# A nanobody against bacterial thioredoxin, change by change

The target was a bacterial thioredoxin: MASEHVVNVTAETFAQEVLQSDVPIIVDFWAEWCGPCKAIAPFYEQLAANYGGKVKVAKVNVDHAQNIAAKYGIQAIPTFIAFKGGQPVNQLRGASKGELEKLFANAAA

The starting binder was a 115-residue nanobody: QVQLVESGGALVQPGGSLRLSCAASGFTVRDKTMRWYRQAPGKEREWVAGMPSRSNITSYEDSVKGRFTISRDDARNTVYLQMNSLKPEDTAVYYCNVKIESDYWGQGTQVTVSS

Folding the sequences together gives this model.
């Protein structure tokens, strides 16, 4: 579920929202049918709110952005990628809350 | 005329392996998100694994991750579920699923894991 702190990014908006971002941005690659994706979503929203102003936060539905998922080699969901300056700088495969928190903290540093 | 037919279910001992097949007709498997569900006696149907259209992306329910593998064969229009290290709690009827205008299900195939 998108909130004021998490942006839904499509294949059409990915370059503008993610690659051209002036601040670090974390992208959640997910799908509606993915149980672990849905289970971690509330925690992702909480982290997005806590890091507002330091880190931008987005999600990309792989059912609707297959070319983006392919470009970044997504093999499993959920997968989270941190981008800085249009480049992926860190990645988390899977739905570990502790590792996701570390991903946010590192991006904000 | 969308049709899904599961096969490959059997009685196996704990630690054993099975490969389930889901033969599809009326649509092209590569072009749709394909999913496996299971239903144990007295329980609700639960999602097991999924694979979106035109990709090799996969996702699994936590209790089967690392043991089960979803895959597809585009030439045969078939989806598979390779199940390794089977446990008694994997006992269930397994269903293949596709959502087009609505959800379509196969008849299911019974997997029983018992010593």
């Amino acid at each position: 579920m998108a909130s004021e702190h998490v942006v839904n990014v499509t294949a059409e908006t990915f370059a503008q929202e993610v690659l051209q971002s002036d601040v670090p941005i974390i992208v959640d690659f997910w799908a509606e049918w993915c149980g672990p994706c849905k289970a971690i979503a509330p925690f992702y929203e909480q982290l997005a709110a806590n890091y507002g102003g330091k880190v931008k936060v987005a999600k990309v539905n792989v059912d609707h952005a297959q070319n983006i998922a392919a470009k970044y080699g997504i093999q499993a969901i959920p997968t989270f990628i941190a981008f800085k300056g249009g480049q992926p700088v860190n990645q988390l495969r899977g739905a570990s809350k502790g590792e996701l928190e570390k991903l946010f903290a590192n991006a904000a540093a | 005329q969308v049709q899904l037919v599961e096969s490959g279910g059997a009685l196996v001992q704990p630690g054993g392996s099975l490969r389930l097949s889901c033969a599809a007709s009326g649509f092209t498997v590569r072009d749709k998100t394909m999913r496996w569900y299971r239903q144990a006696p007295g329980k609700e149907r639960e999602w097991v694994a999924g694979m979106p259209s035109r990709s090799n992306i996969t996702s699994y329910e936590d209790s089967v991750k690392g043991r089960f593998t979803i895959s597809r064969d585009d030439a045969r229009n078939t989806v598979y579920l390779q199940m390794n290290s089977l446990k008694p709690e994997d006992t269930a009827v397994y269903y293949c699923n596709v959502k087009i205008e609505s959800d379509y299900w196969g008849q299911g195939t019974q997997v029983t894991v018992s010593s």

The site comprised target W33 through P36, a patch around target V62, D63 and Q66, and the target loop from I74 to I77. Binder T33, R35, W47 and P52 gathered around target W33, while binder T33 and S53 hydrogen-bonded to target D63 and Q66, respectively. Binder I57, T58 and S59, in the CDR2 loop, ran alongside the target loop.

Below, target residues are always labelled as such, and all others belong to the binder, numbered sequentially rather than by an antibody scheme. The parent is the best design at the start of a round. All structures and outcomes were computed, and none is an experimental finding.

## Round 1: R30Y

R30Y was predicted to roughly match the parent as a binder and was not kept. Neither residue at this CDR1 position made steady contact with the target, which probably explains the tolerance. P52 gained packing on target V62, to no evident benefit.

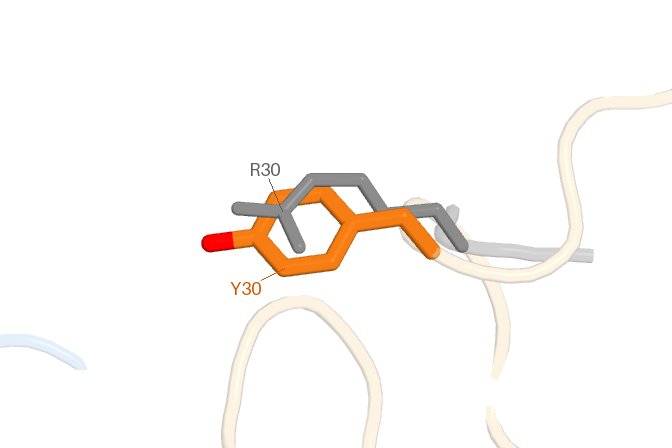
R30Y, with no target residue near enough to draw; close-ups show old side chains in gray, new ones in orange and target residues in blue. Dashes in these pictures mark polar contacts in a single prediction; a bond that most other predictions lack is treated as absent in the text.

## Round 2: R54N/I57L

With R54N/I57L, the modelled binder held the target far less firmly, and the parent stayed. R54 had only grazed target Q66, whereas I57 had rested against target V62 and I74 through I77. The variant could not be placed reliably. Leucine branches farther from the backbone than isoleucine and may have fitted this surface poorly, though R54N could have contributed.

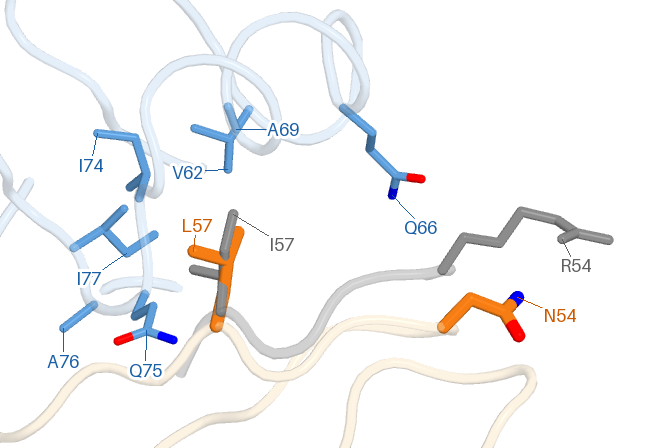
I57L and R54N, with target V62, Q66, A69 and I74 through I77.

## Round 3: R30Y/S53A/S55T/T58V

Following R30Y/S53A/S55T/T58V, the nanobody was expected to bind more tightly, and it became the parent. A53 gave up serine's hydrogen bond to target Q66, but T55 packed against that glutamine, where S55 had made no lasting contact. V58 preserved the main-chain hydrogen bonds to target Q75 and I77, which need no side-chain hydroxyl. Y30 stayed clear of the target, and P52 again reached target V62. Threonine's added methyl group may have helped, but no change could be credited individually.

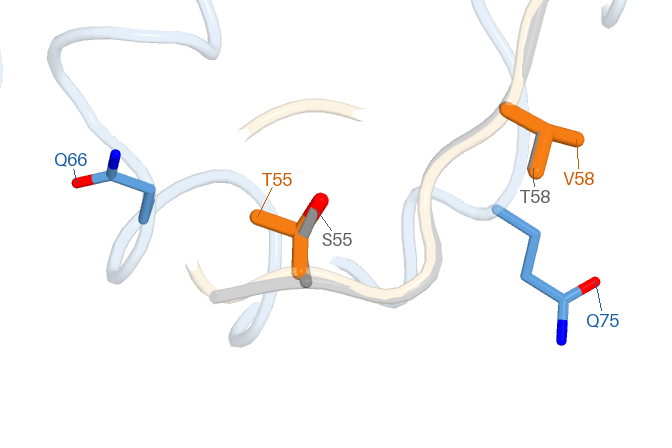
T58V and S55T, with target Q66 and Q75.

## Round 4: T55S/I57R

The predicted interface for T55S/I57R was far worse than the parent's, and the pair was dropped. T55 had leaned on target Q66 and I57 on the largely nonpolar patch around target I74 and I77. No dependable arrangement emerged for the variant. A long, charged arginine plausibly suited that patch badly.

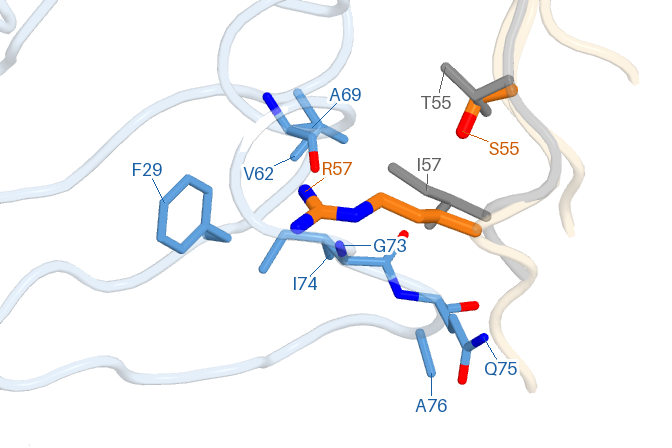
I57R and T55S laid onto the parent's pose, with target residues including F29, V62, I74 and A76.

## Round 5: S59P

S59P left the parent by far the better predicted binder and was rejected. S59 had nestled against target W33, C34 and I77 and hydrogen-bonded to the backbone of target I77. Proline has neither a hydroxyl nor a backbone NH, and it restricts the main chain. Any of these could explain why no convincing complex formed in the model.

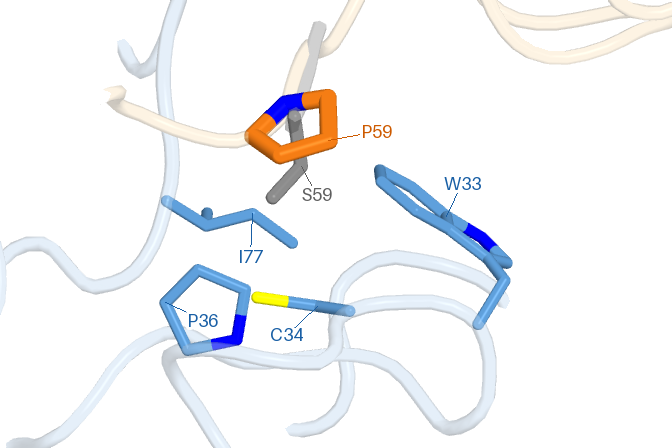
S59P, with target W33, C34, P36 and I77.

## Round 6: G50D/S59D

With G50D/S59D, the computed hold on the target was far weaker, so neither change was kept. G50 had lain at the edge of target W33, against which S59 also packed. The new contacts were uncertain, but a carboxylate in serine's close surroundings would probably be costly to strip of water.

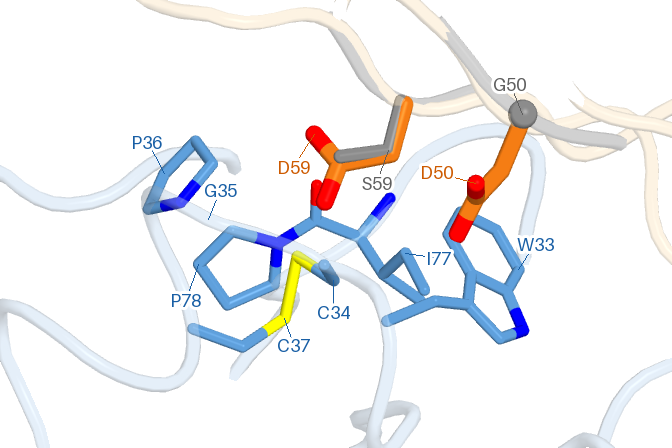
S59D and G50D laid onto the parent's pose, with target W33 through C37, I77 and P78.

## Round 7: T33D/R35L/T55S/S59I

Following T33D/R35L/T55S/S59I, binding was predicted to be much looser, and the parent stood. T33, R35 and S59 had all touched target W33, and T55 had met target Q66. D33 may have repelled target D63, threonine's hydrogen-bond partner, and I59 lacked serine's hydroxyl. With several changes and no trustworthy structure, the causes could not be separated.

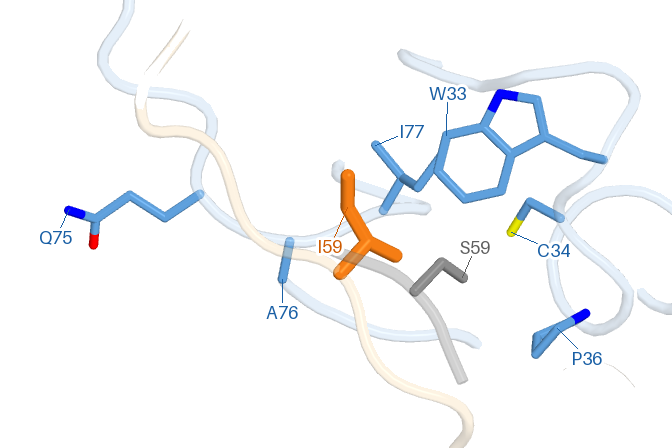
S59I, with target W33, C34, P36 and Q75 through I77.

## Round 8: A53R/S59H

The modelled interface for A53R/S59H fell far below the parent's, and the variant was set aside. A53 had only skimmed target D63 and Q66, while S59 had fitted between target W33, C34 and I77. The variant's placement was unresolved, but a histidine ring may have been too large for that space.

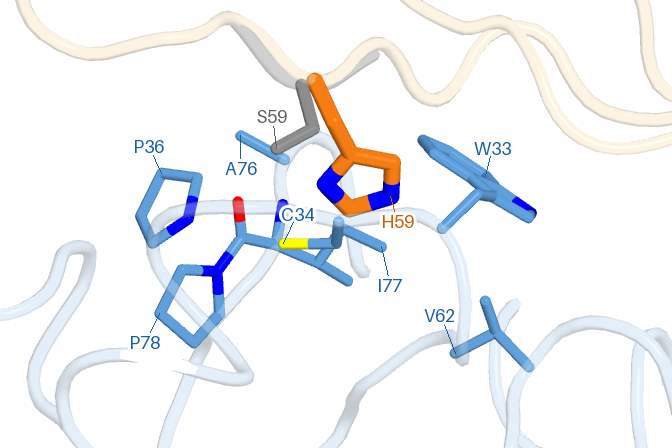
S59H laid onto the parent's pose, with target residues including W33, C34, P36 and I77.

## Round 9: T33R/G50A/A53G/S59E

T33R/G50A/A53G/S59E was far outperformed by the parent in the prediction and was discarded. It removed the hydroxyls through which T33 had bonded to target D63 and S59 probably to target I77. Long, charged replacements may have crowded target W33, although no reliable structure was available to show it.

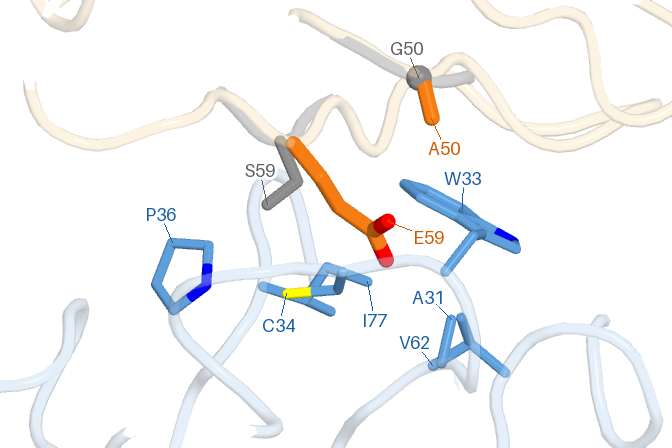
S59E and G50A laid onto the parent's pose, with target A31, W33, C34, P36, V62 and I77.

## Round 10: G50D/M51S/P52G/N56H

With G50D/M51S/P52G/N56H, the modelled binder held the target about as firmly, and the parent was retained. D50 now packed on target W33, while S51 lost methionine's faint contact with it and G52 only brushed it. H56, like N56, hardly reached target Q75.

Elsewhere, V58 gained packing on target A76, R35 and W47 lost theirs on target W33, and T33 lost its bond to target D63. Gains and losses apparently balanced. Aspartate was thus tolerable at position 50 in this setting, which pointed toward S59D as the problem in round 6.

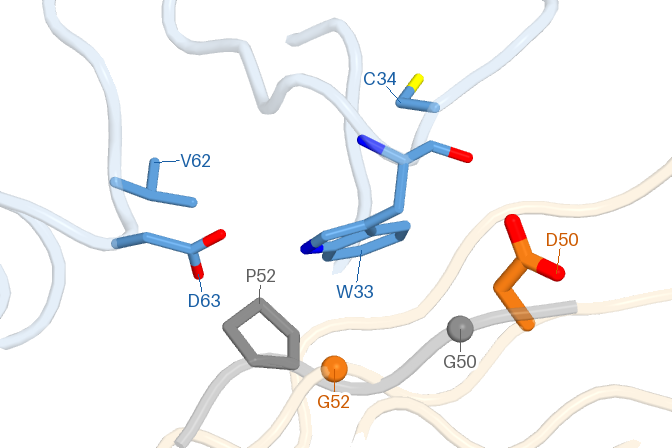
P52G and G50D, with target W33, C34, V62 and D63.

## Round 11: I57M/S59D

Following I57M/S59D, the nanobody was expected to bind far less tightly, and the parent remained. Both original residues had pressed on target I77, and the variant found no well-defined position. Flexible methionine may have fitted the target loop less snugly, while aspartate again brought charge to serine's site.

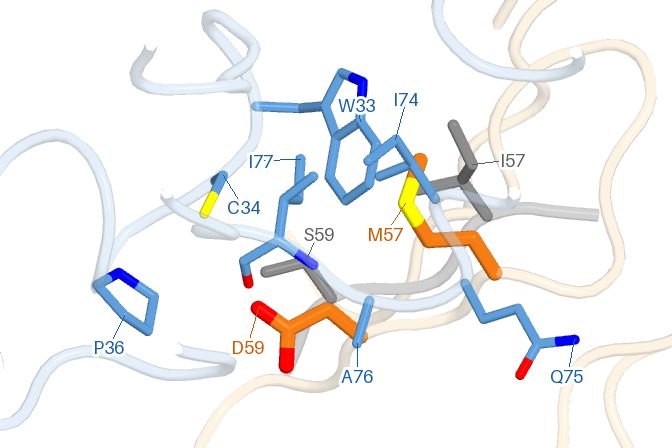
I57M and S59D, with target W33, C34, P36 and I74 through I77.

## Round 12: A53V

The computed interface for A53V was far poorer than the parent's, so the change was dropped. Alanine had made only glancing contact with target D63 and Q66, and the valine variant could not be positioned with confidence. Those slight contacts did not explain so large a loss.

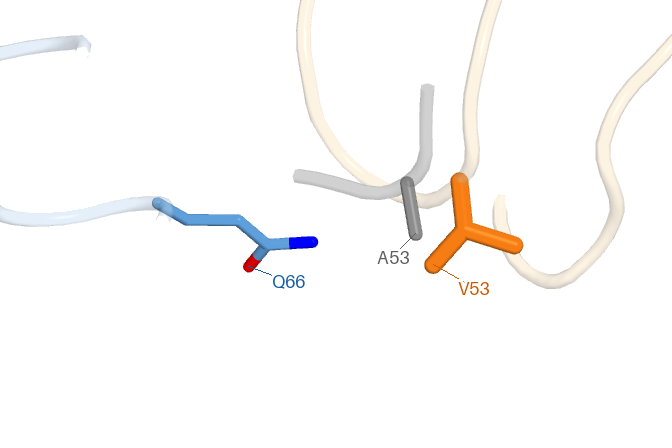
A53V, with target Q66.

## Round 13: P52M/A53K

P52M/A53K was predicted to outperform the parent and replaced it. M52 kept proline's packing on target W33 and V62 and extended to target D63 and Q66, while K53 lightly touched target Q66. W47 gained a hydrogen bond to the backbone of target W33, although T33 lost its bond to target D63 and I57 its packing on target V62. Methionine's reach or lysine's charge near the acidic target D63 might have helped, but neither was isolated.

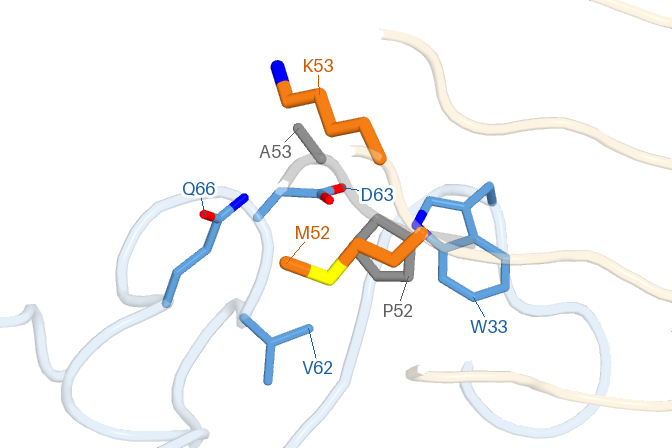
P52M and A53K, with target W33, V62, D63 and Q66.

## Round 14: K53Y/S59Y

With K53Y/S59Y, the predicted grip was much weaker, and the pair was rejected. K53 had been marginal beside target Q66, whereas S59 had sat closely against target W33, C34 and I77. The model gave no settled complex, and tyrosine's bulk at position 59 seemed the likelier cause.

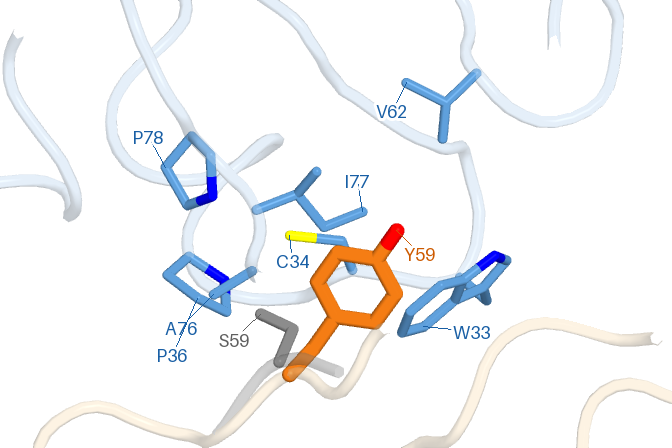
S59Y laid onto the parent's pose, with target residues including W33, C34, P36 and I77.

## Round 15: T33N/R35K/G50R/S59T

Following T33N/R35K/G50R/S59T, computed binding was far looser, and nothing was carried forward. Each replaced residue had touched target W33, though R35 and G50 only faintly, and the new contacts could not be established. Threonine retained a hydroxyl at position 59, so its extra methyl group or the accompanying changes, notably the large R50, may have been responsible.

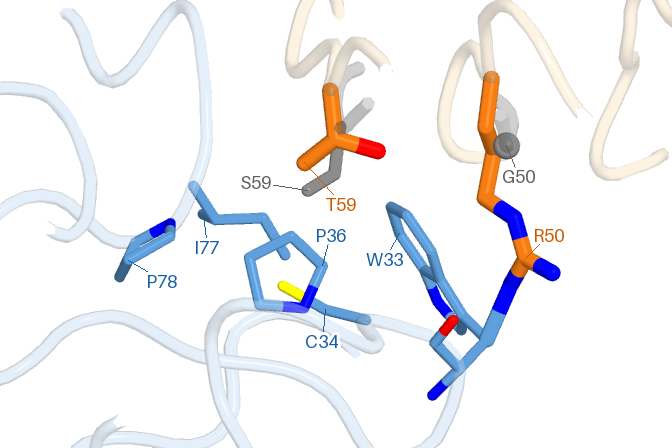
S59T and G50R, with target W33, C34, P36, I77 and P78.

## Round 16: G50E

The predicted interface for G50E was much worse than the parent's, and glycine stayed. G50 had just reached target W33, and the variant had no credible bound arrangement. Glutamate may have lacked room. The aspartate tolerated in round 10 was shorter and had glycine rather than methionine nearby at position 52.

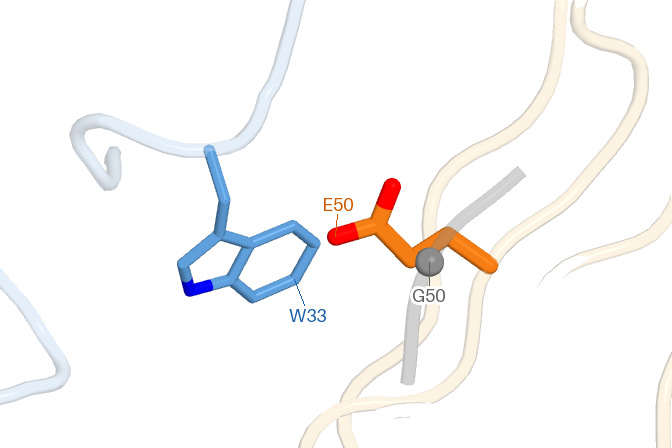
G50E, with target W33.

## Round 17: T55G/I57L

T55G/I57L left the parent much the better binder in the model and was not adopted. G55 lost threonine's light contact with target Q66. L57 still packed on target I74 and I77 but exchanged target A76 for target W33 and V62, and W47 came away from target C34. Together with round 2, this suggested that shape at position 57 mattered beyond hydrophobicity, although I57L was never tried alone.

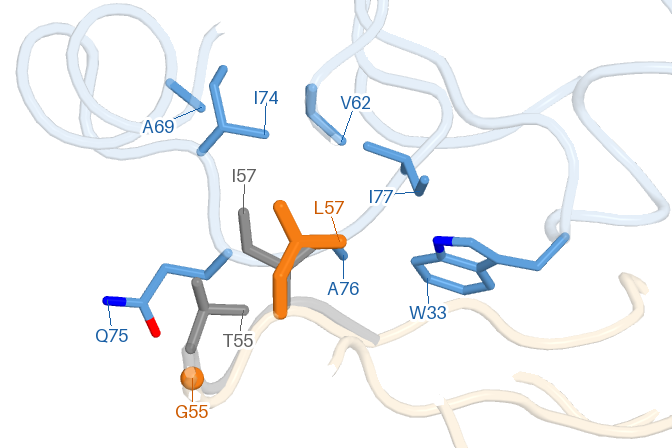
I57L and T55G, with target W33, V62, A69 and I74 through I77.

## Round 18: M52G

With M52G, the binder was predicted to hold the target more firmly, and the change was kept. Methionine's broad packing shrank to faint contact with target W33 and D63. W47 also lost its hydrogen bond to target W33 and its packing on target W33 and C34. In return, the K53 backbone hydrogen-bonded to target Q66, and I57 regained target V62. Glycine's small size and flexibility may have let CDR2 settle more favorably.

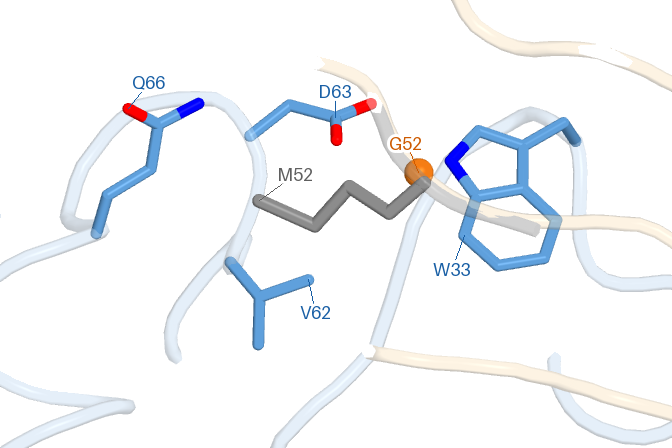
M52G, with target W33, V62, D63 and Q66.

## The resulting design and what the target wants

The best design came from round 18: QVQLVESGGALVQPGGSLRLSCAASGFTVYDKTMRWYRQAPGKEREWVAGMGKRTNIVSYEDSVKGRFTISRDDARNTVYLQMNSLKPEDTAVYYCNVKIESDYWGQGTQVTVSS

It carried R30Y/P52G/S53K/S55T/T58V and was predicted to bind far better than the start, with a confidently modelled interface.

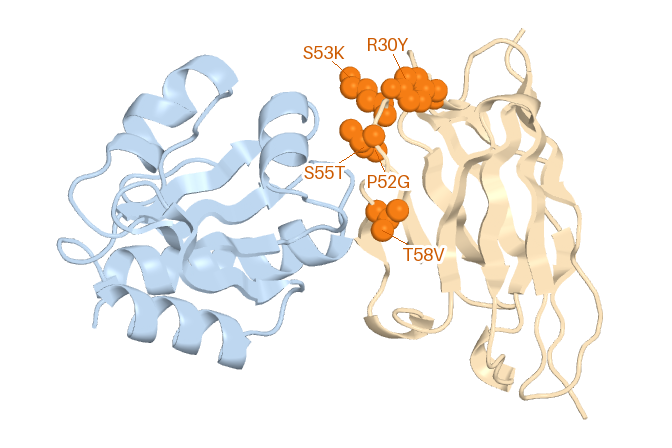
The whole final complex, with the target in pale blue, the binder in pale orange and side chains that differ from the start as orange spheres.

The predictions favored an interface built on binder positions 57 to 59. Isoleucine at 57 covered target V62, I74, A76 and I77. Position 58, as threonine or valine, paired its backbone with target Q75 and I77. A small serine at 59 fitted against target W33 and C34 and bonded to the backbone of target I77. Every variant that replaced I57 or S59 fared far worse, although only S59P was tried alone.

Around this core, the favored design had T33 on target W33, the aromatic W47 on target G35 and P36, and both T55 and the K53 backbone at target Q66. Glycine was preferred to methionine at 52, despite touching less of the target. The predictions argued against valine at 53, glutamate at 50 and, most consistently, reshaping I57 or bringing proline, bulk or charge to position 59.